The target is phosphoglycolate phosphatase from Schleiferilactobacillus.

Target sequence: MMADFHFINAIWDFDGTLFNTYPGLLKALSQTLSEFSQPIPEDELYKQIKETSIRHVLETVAAKNSLDLHAMQDRMHTLEVQYQPAAPEIYPHAREVLQQISDRGANFLWTHRDRSALSFLTTEGMSELFTGIVTASDRFPRKPDPTAINALVEHYGLDKAVTVMIGDRSIDVEAGQKAGVHTIFFDVDGYGDKAGADAVVKDLDEVTQYFLTQGNDDDENAY

Starting minibinder: MSLLDFLKSASSAGGPDDPKAFRELFRAMQKEFANQSAEERRELRKFFRDHFFDFIELLRREKE

This is the structural model for those sequences.
């Protein structure tokens, strides 16, 4: 049963939610593991890093096989830089959804990525669809710590009841829950929600059904 | 006077530095969205985005 939400503010993750940055990352990680004689197929590896993290995969493989974790992490970093595409793919409907939300509400970005996120948004003509942007350069604690969400809420005076955090990993959902805002889990791969988000979507065009759009105002909303 | 005209006046008067005034302005803008052109909405978003950036830069400098 779909929940009866009418959000106006969206806080978005970047990697794995708006931009599909995983292909380069998987190539780097797959090659790192192969160079240390521990090959894992990319489709299996993708599932592991979505369920845990790149760090966890490297730690587990290194510990199990008595490998030099530091050397593996250094190699992973080098290959990650090497394989990062100049223009990562945008998930289907991302622009359309951001535009629809911006018509009556506001989009905010919160990413652990550095300011390269700004460059990608500008190149794609998407930066103008955001009202506020938080990157790693802004030195907020990382997800799932809610401080960055709380800063956006306090600065703009956002009503938490109509504000939603949207991301593709459990740490996004957990950060929203800790901040007391609503949560949408983007389950593009069908792996299932492990953090108990308020809503789950498999395609970004499903997001707008939860938003206040052109038409009747809900008298219970605080504006 | 449109919200865009008001914001242009307020930015020259330094209004964004008052947190309560800033929040009231943002809320008023959201309530009046249906009465704004696409160009006005883009300009308002840029205004609020730039002021958040300035606020965050100020916070970082105070911690240093």

Every structure and every statement about binding here comes from computation, not experiment.

The first mutant changes the binder's Arg27 to Asp and Arg42 to Tyr, and it ranks far worse than the starting design, our baseline. The calculation finds no reliable placement for it. Arg27, in helix 2, only grazes target Gly157, whereas Arg42, in helix 3, forms a salt bridge with target Glu128. Tyrosine cannot supply that positive charge, a likely cost, though the two changes are not separated.

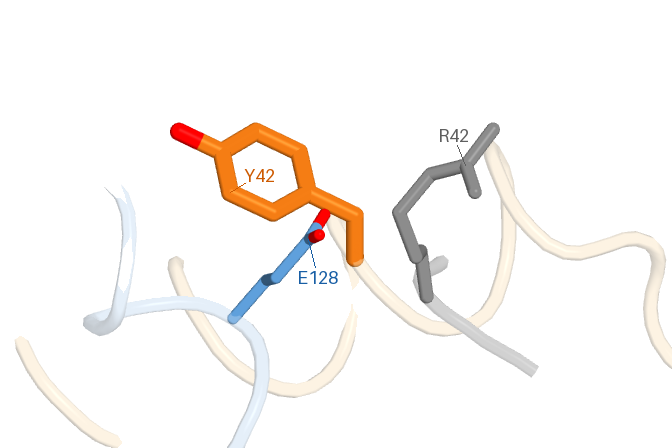
Arg42 to Tyr beside target Glu128, with the old side chain in gray, the new one in orange and the target in blue. Here and below, any dashes link polar atoms that lie close in one sampled model; the description keeps to bonds found in a majority of the models.

Changing Phe33 to Tyr and Ile56 to Leu is predicted to boost binding. In helix 2, Tyr33 keeps the ring's contacts with target Asp103 and Arg104 and adds a hydrogen bond to the backbone of target Ser102. In helix 3, Leu56 rests against target Asp138 and Phe140, as isoleucine did. The added hydroxyl is a plausible source of the gain, but either change could contribute. Both enter the baseline.

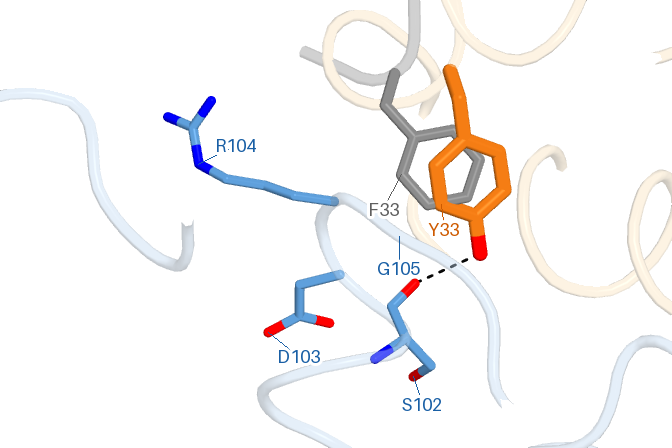
Phe33 to Tyr, with target Ser102, Asp103, Arg104 and Gly105.

Arg41 to Tyr with Glu64 to Asp is strongly disfavored by the calculation. No dependable complex emerges. In the baseline, Arg41 of helix 3 pairs with the negative charge of target Asp103, while the binder's terminal Glu64 hardly reaches target Arg139. Losing the Arg41 salt bridge seems the greater cost.

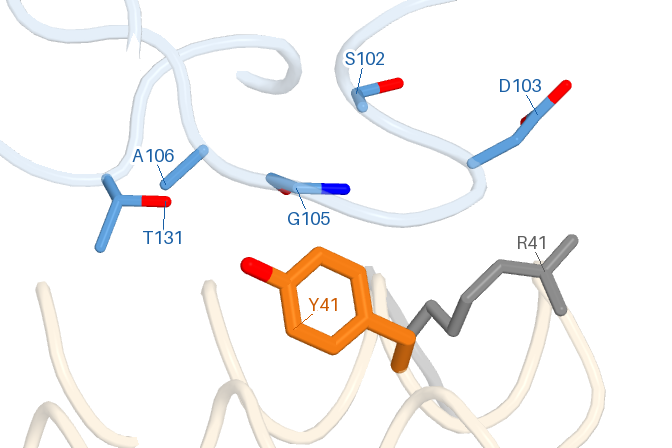
Arg41 to Tyr near target Ser102, Asp103 and Thr131, with the mutant laid onto the baseline's pose.

The mutant carrying Phe22 to Asn and Phe26 to Tyr, both in helix 2, is predicted to bind more tightly. Phe22 lay against target His155 and Tyr156; the smaller, polar Asn22 gives up Tyr156 but hydrogen bonds to His155. Tyr26 stays against target Thr131 and Tyr156 and leaves Leu158. Elsewhere, binder His51 gains a hydrogen bond to His155, while binder Arg23 loses some packing. Polar partners may suit this target histidine, whose ring can donate and accept hydrogen bonds, although neither change is tested alone. Both are carried into the baseline.

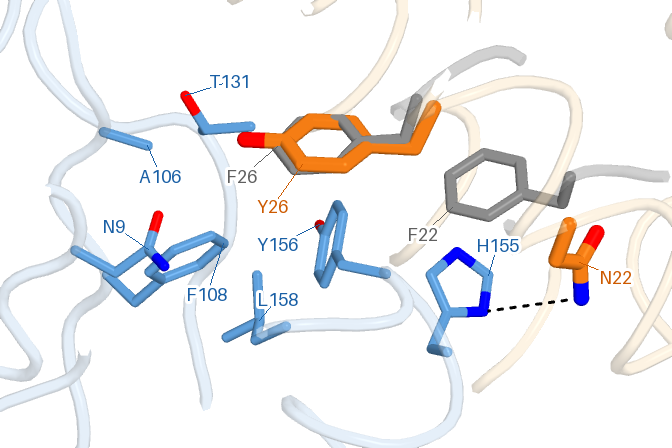
Phe22 to Asn and Phe26 to Tyr, with target residues including Thr131, His155, Tyr156 and Leu158.

With Lys8 to Arg and Ser9 to Glu, the ranking is essentially unchanged. Both positions lie in helix 1 and make no lasting contact with the target before or after, which probably explains why even an added charge matters little. The baseline stays as it is.

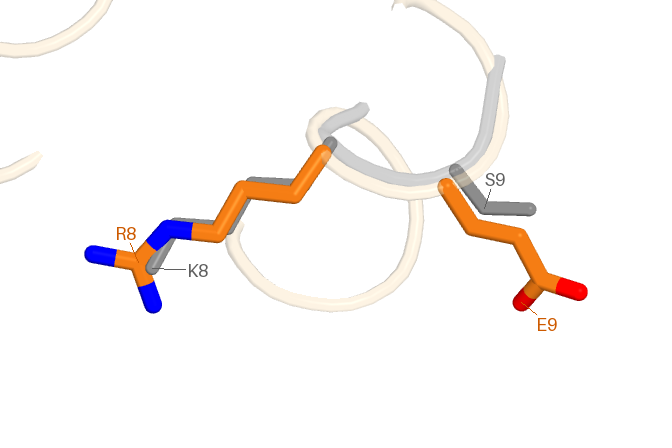
Lys8 to Arg and Ser9 to Glu, with no target residue near enough to draw.

Arg49 to His together with Phe52 to Thr brings a large predicted loss. The mutant cannot be placed with confidence. In the baseline, Arg49 hydrogen bonds to the backbone of target Ser127 and Phe130, and Phe52, a turn further along helix 3, nestles among target Val134, Leu152, His155 and Tyr156. Histidine probably lacks the reach for the first role, and threonine the nonpolar bulk for the second.

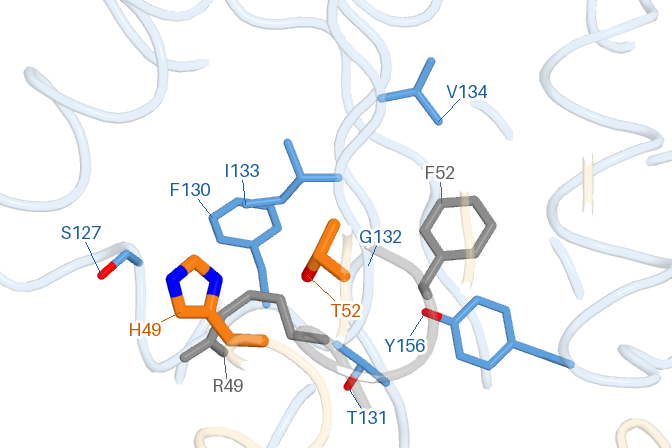
Arg49 to His and Phe52 to Thr, laid onto the baseline's pose near target Ser127, Phe130, Val134 and Tyr156.

Changing Phe48 to Leu and Arg49 to Gln ranks far worse than the baseline. No convincing bound arrangement is found. Phe48, in helix 3, meets target Tyr156 through both packing and a hydrogen bond from its own backbone. Leucine keeps that backbone but loses the flat ring, and glutamine is a shorter, uncharged substitute for the arginine that reaches the target backbone. Either could be responsible.

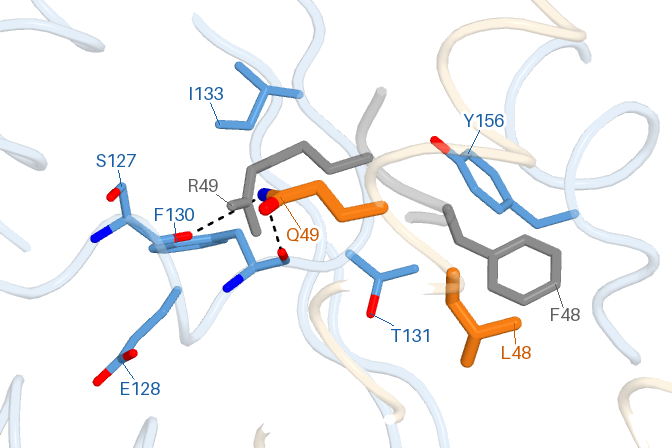
Phe48 to Leu and Arg49 to Gln, with target residues including Ser127, Phe130, Thr131 and Tyr156.

Ala34 to Val plus Phe52 to His is predicted to diminish binding sharply. Val34, in helix 2, settles against target Arg104, but His52 only brushes target Ile133, His155 and Tyr156, giving up phenylalanine's packing. The binder also loses its Arg41 salt bridge and His51 hydrogen bond. A smaller, polar ring appears to be a poor match for target Val134 and Leu152.

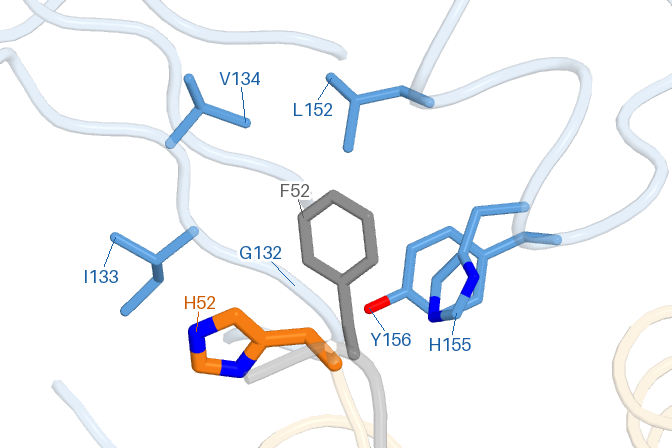
Phe52 to His among target Ile133, Val134, Leu152, His155 and Tyr156.

For Asn22 to Arg with Phe52 to Val, the prediction is much weaker binding. Arg22 makes only glancing contact with target Glu154 and His155, without asparagine's hydrogen bond. Val52 scarcely reaches His155, and the hydrogen bonds from binder Phe48 and His51 disappear. Since valine is nonpolar, position 52 may need size as well as hydrophobicity, though Arg22 could share the blame.

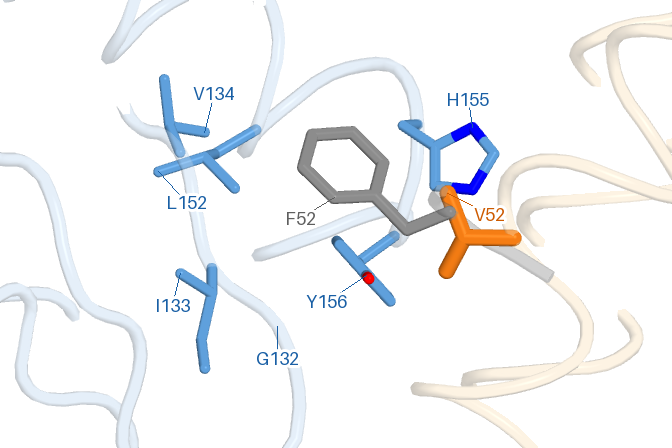
Phe52 to Val, with target Val134, Leu152, His155 and Tyr156.

Next, Arg23 to Lys is paired with Phe48 to His, and the calculation heavily disfavors the result. It yields no trustworthy complex. Arg23, in helix 2, lies against target Gly157, and lysine preserves its charge. The more polar ring at position 48, facing target Tyr156, is thus the likelier cause, but this is an inference.

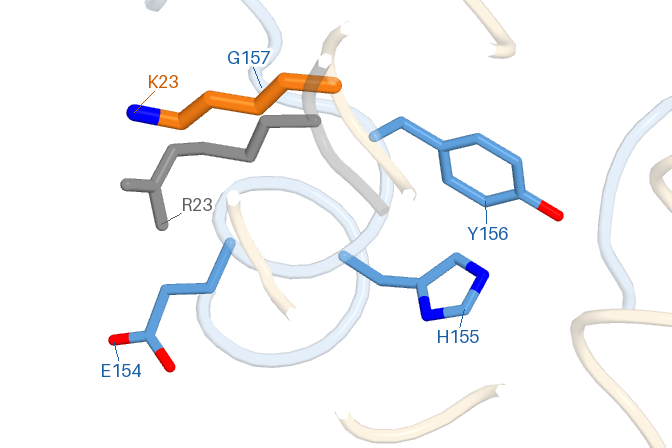
Arg23 to Lys beside target Glu154, His155, Tyr156 and Gly157.

Phe55 to Val and Leu56 to Tyr, neighbors in helix 3, together rank far worse. Val55 still meets target His155 and adds Ala151, while Tyr56 keeps target Phe140 and trades Asp138 for Thr147. Binder Leu59 gains packing, and binder His51 loses its hydrogen bond to His155. These contacts do not readily explain so large a drop.

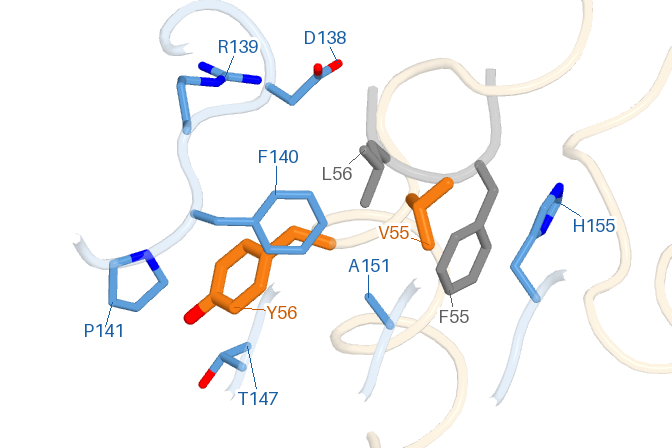
Phe55 to Val and Leu56 to Tyr near target Asp138, Phe140, Thr147, Ala151 and His155, with the old binder laid onto the new pose.

A mutant with Asn22 to Phe and Phe52 to Lys is predicted to bind far more weakly. Its position on the target is unresolved. Phe22 cannot make asparagine's hydrogen bond to target His155, but the starting design accommodated it. Suspicion falls more on Lys52, which would bring a charge up against the nonpolar target residues Val134 and Leu152.

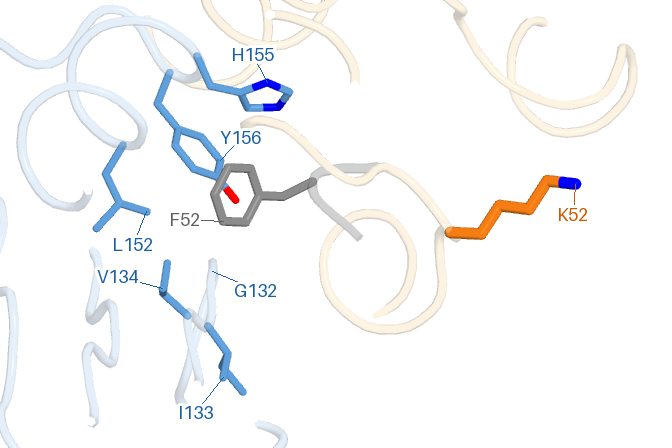
Phe52 to Lys, laid onto the baseline's pose among target Val134, Leu152, His155 and Tyr156.

Changing Tyr33 to Lys and Arg42 to Gln gives a steep predicted loss. The model settles on no reliable binding mode. Lysine removes the ring that lies along target Ser102 and Arg104, together with its hydroxyl, and neutral glutamine cannot form the salt bridge to target Glu128. Both losses may matter.

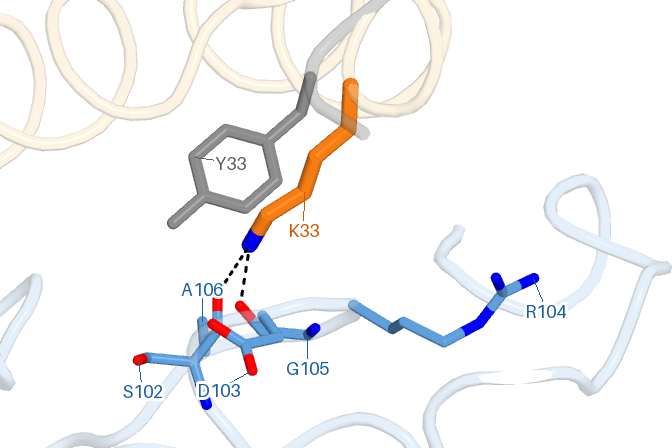
Tyr33 to Lys beside the target stretch from Ser102 to Ala106.

Arg41 to Glu combined with Arg49 to Leu is strongly disfavored by the calculation. There is no credible complex to inspect, but the baseline suggests reasons. Glu41 would face target Asp103 with a like charge, and the leucine side chain cannot donate hydrogen bonds to the backbone of target Ser127 and Phe130.

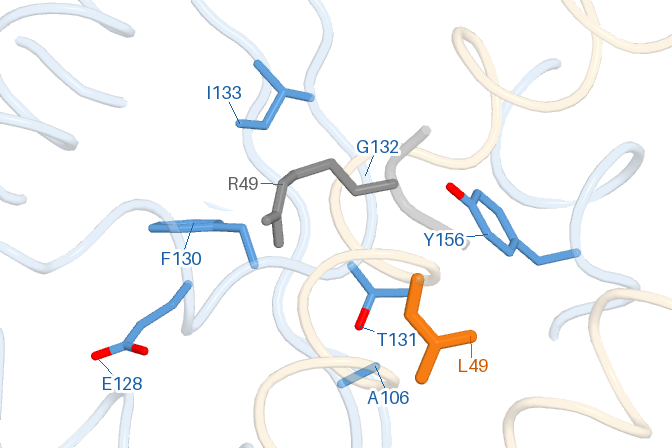
Arg49 to Leu, laid onto the baseline's pose near target Glu128, Phe130, Thr131 and Ile133.

With Arg41 to Met and Phe52 to Tyr, the design ranks much worse. Its placement is uncertain. Methionine is long but has no charge to offer target Asp103. Tyrosine keeps the ring at position 52, yet its hydroxyl may fit poorly near target Val134 and Leu152. Because the other Arg41 mutants also fare badly, Tyr52 cannot be judged by itself.

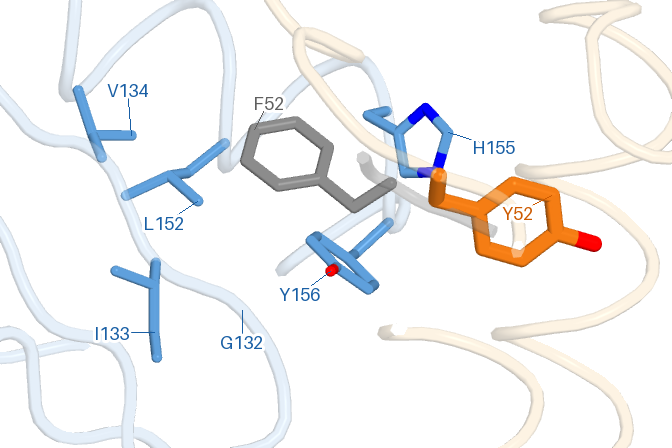
Phe52 to Tyr, laid onto the baseline's pose with target Val134, Leu152, His155 and Tyr156.

Tyr33 to Leu with Leu59 to Gln is predicted to diminish binding greatly. No well-defined complex results. Leu59, in helix 3, has no persistent target contact in the baseline, which points toward the loss of Tyr33's ring and its hydrogen bond to target Ser102. An effect of Gln59 on the binder's own fold remains possible.

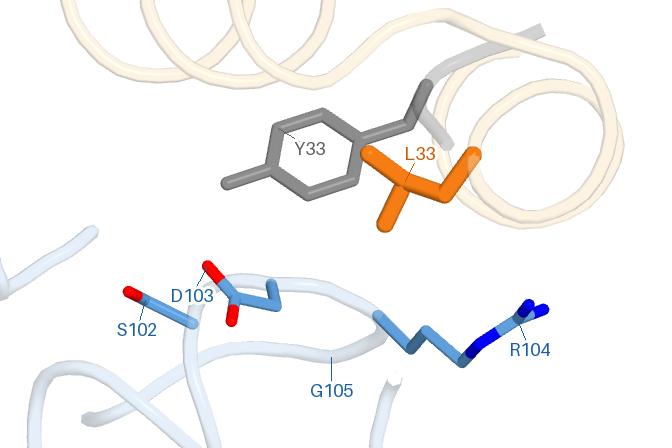
Tyr33 to Leu, with target Ser102, Asp103, Arg104 and Gly105.

The best design overall carries Phe22 to Asn, Phe26 to Tyr, Phe33 to Tyr and Ile56 to Leu. It ranks far better than the start, and its interface is predicted with confidence.

Final sequence: MSLLDFLKSASSAGGPDDPKANRELYRAMQKEYANQSAEERRELRKFFRDHFFDFLELLRREKE

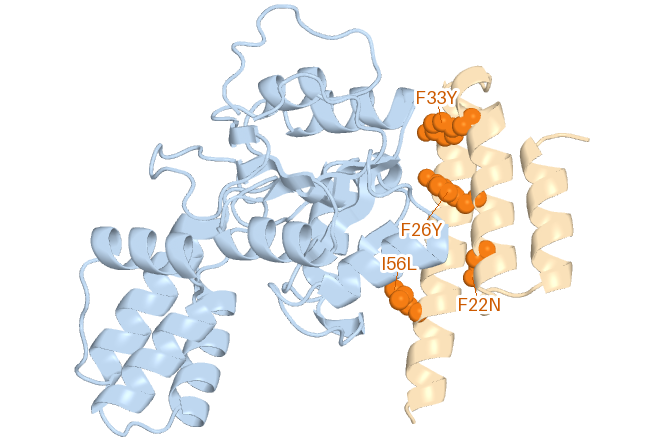
The whole final complex, with the target in pale blue, the binder in pale orange and side chains that differ from the start as orange spheres.

Against this target, the predictions favor an aromatic center on binder helices 2 and 3. Phe52 fills the patch formed by target Val134, Leu152, His155 and Tyr156. Around it, binder Phe48 and Tyr26 meet target Tyr156, binder Phe55 meets target His155, and binder Leu56 reaches target Phe140.

They also favor well-matched polar partners: arginines at 41 and 42 for target Asp103 and Glu128, arginines at 45 and 49 for the target backbone from Ser127 to Phe130, tyrosine at 33 for the backbone of target Ser102, and Asn22 and His51 for target His155.

The changes to avoid, by these predictions, are a smaller, polar or charged residue at 52, loss of the aromatic residues chosen at 33 and 48, loss of arginine at 41, 42 or 49, and valine at 55 combined with tyrosine at 56. Every mutant carries two changes, so these preferences are inferred, and they are firmest where different substitutions agree, as at binder positions 41, 49 and 52.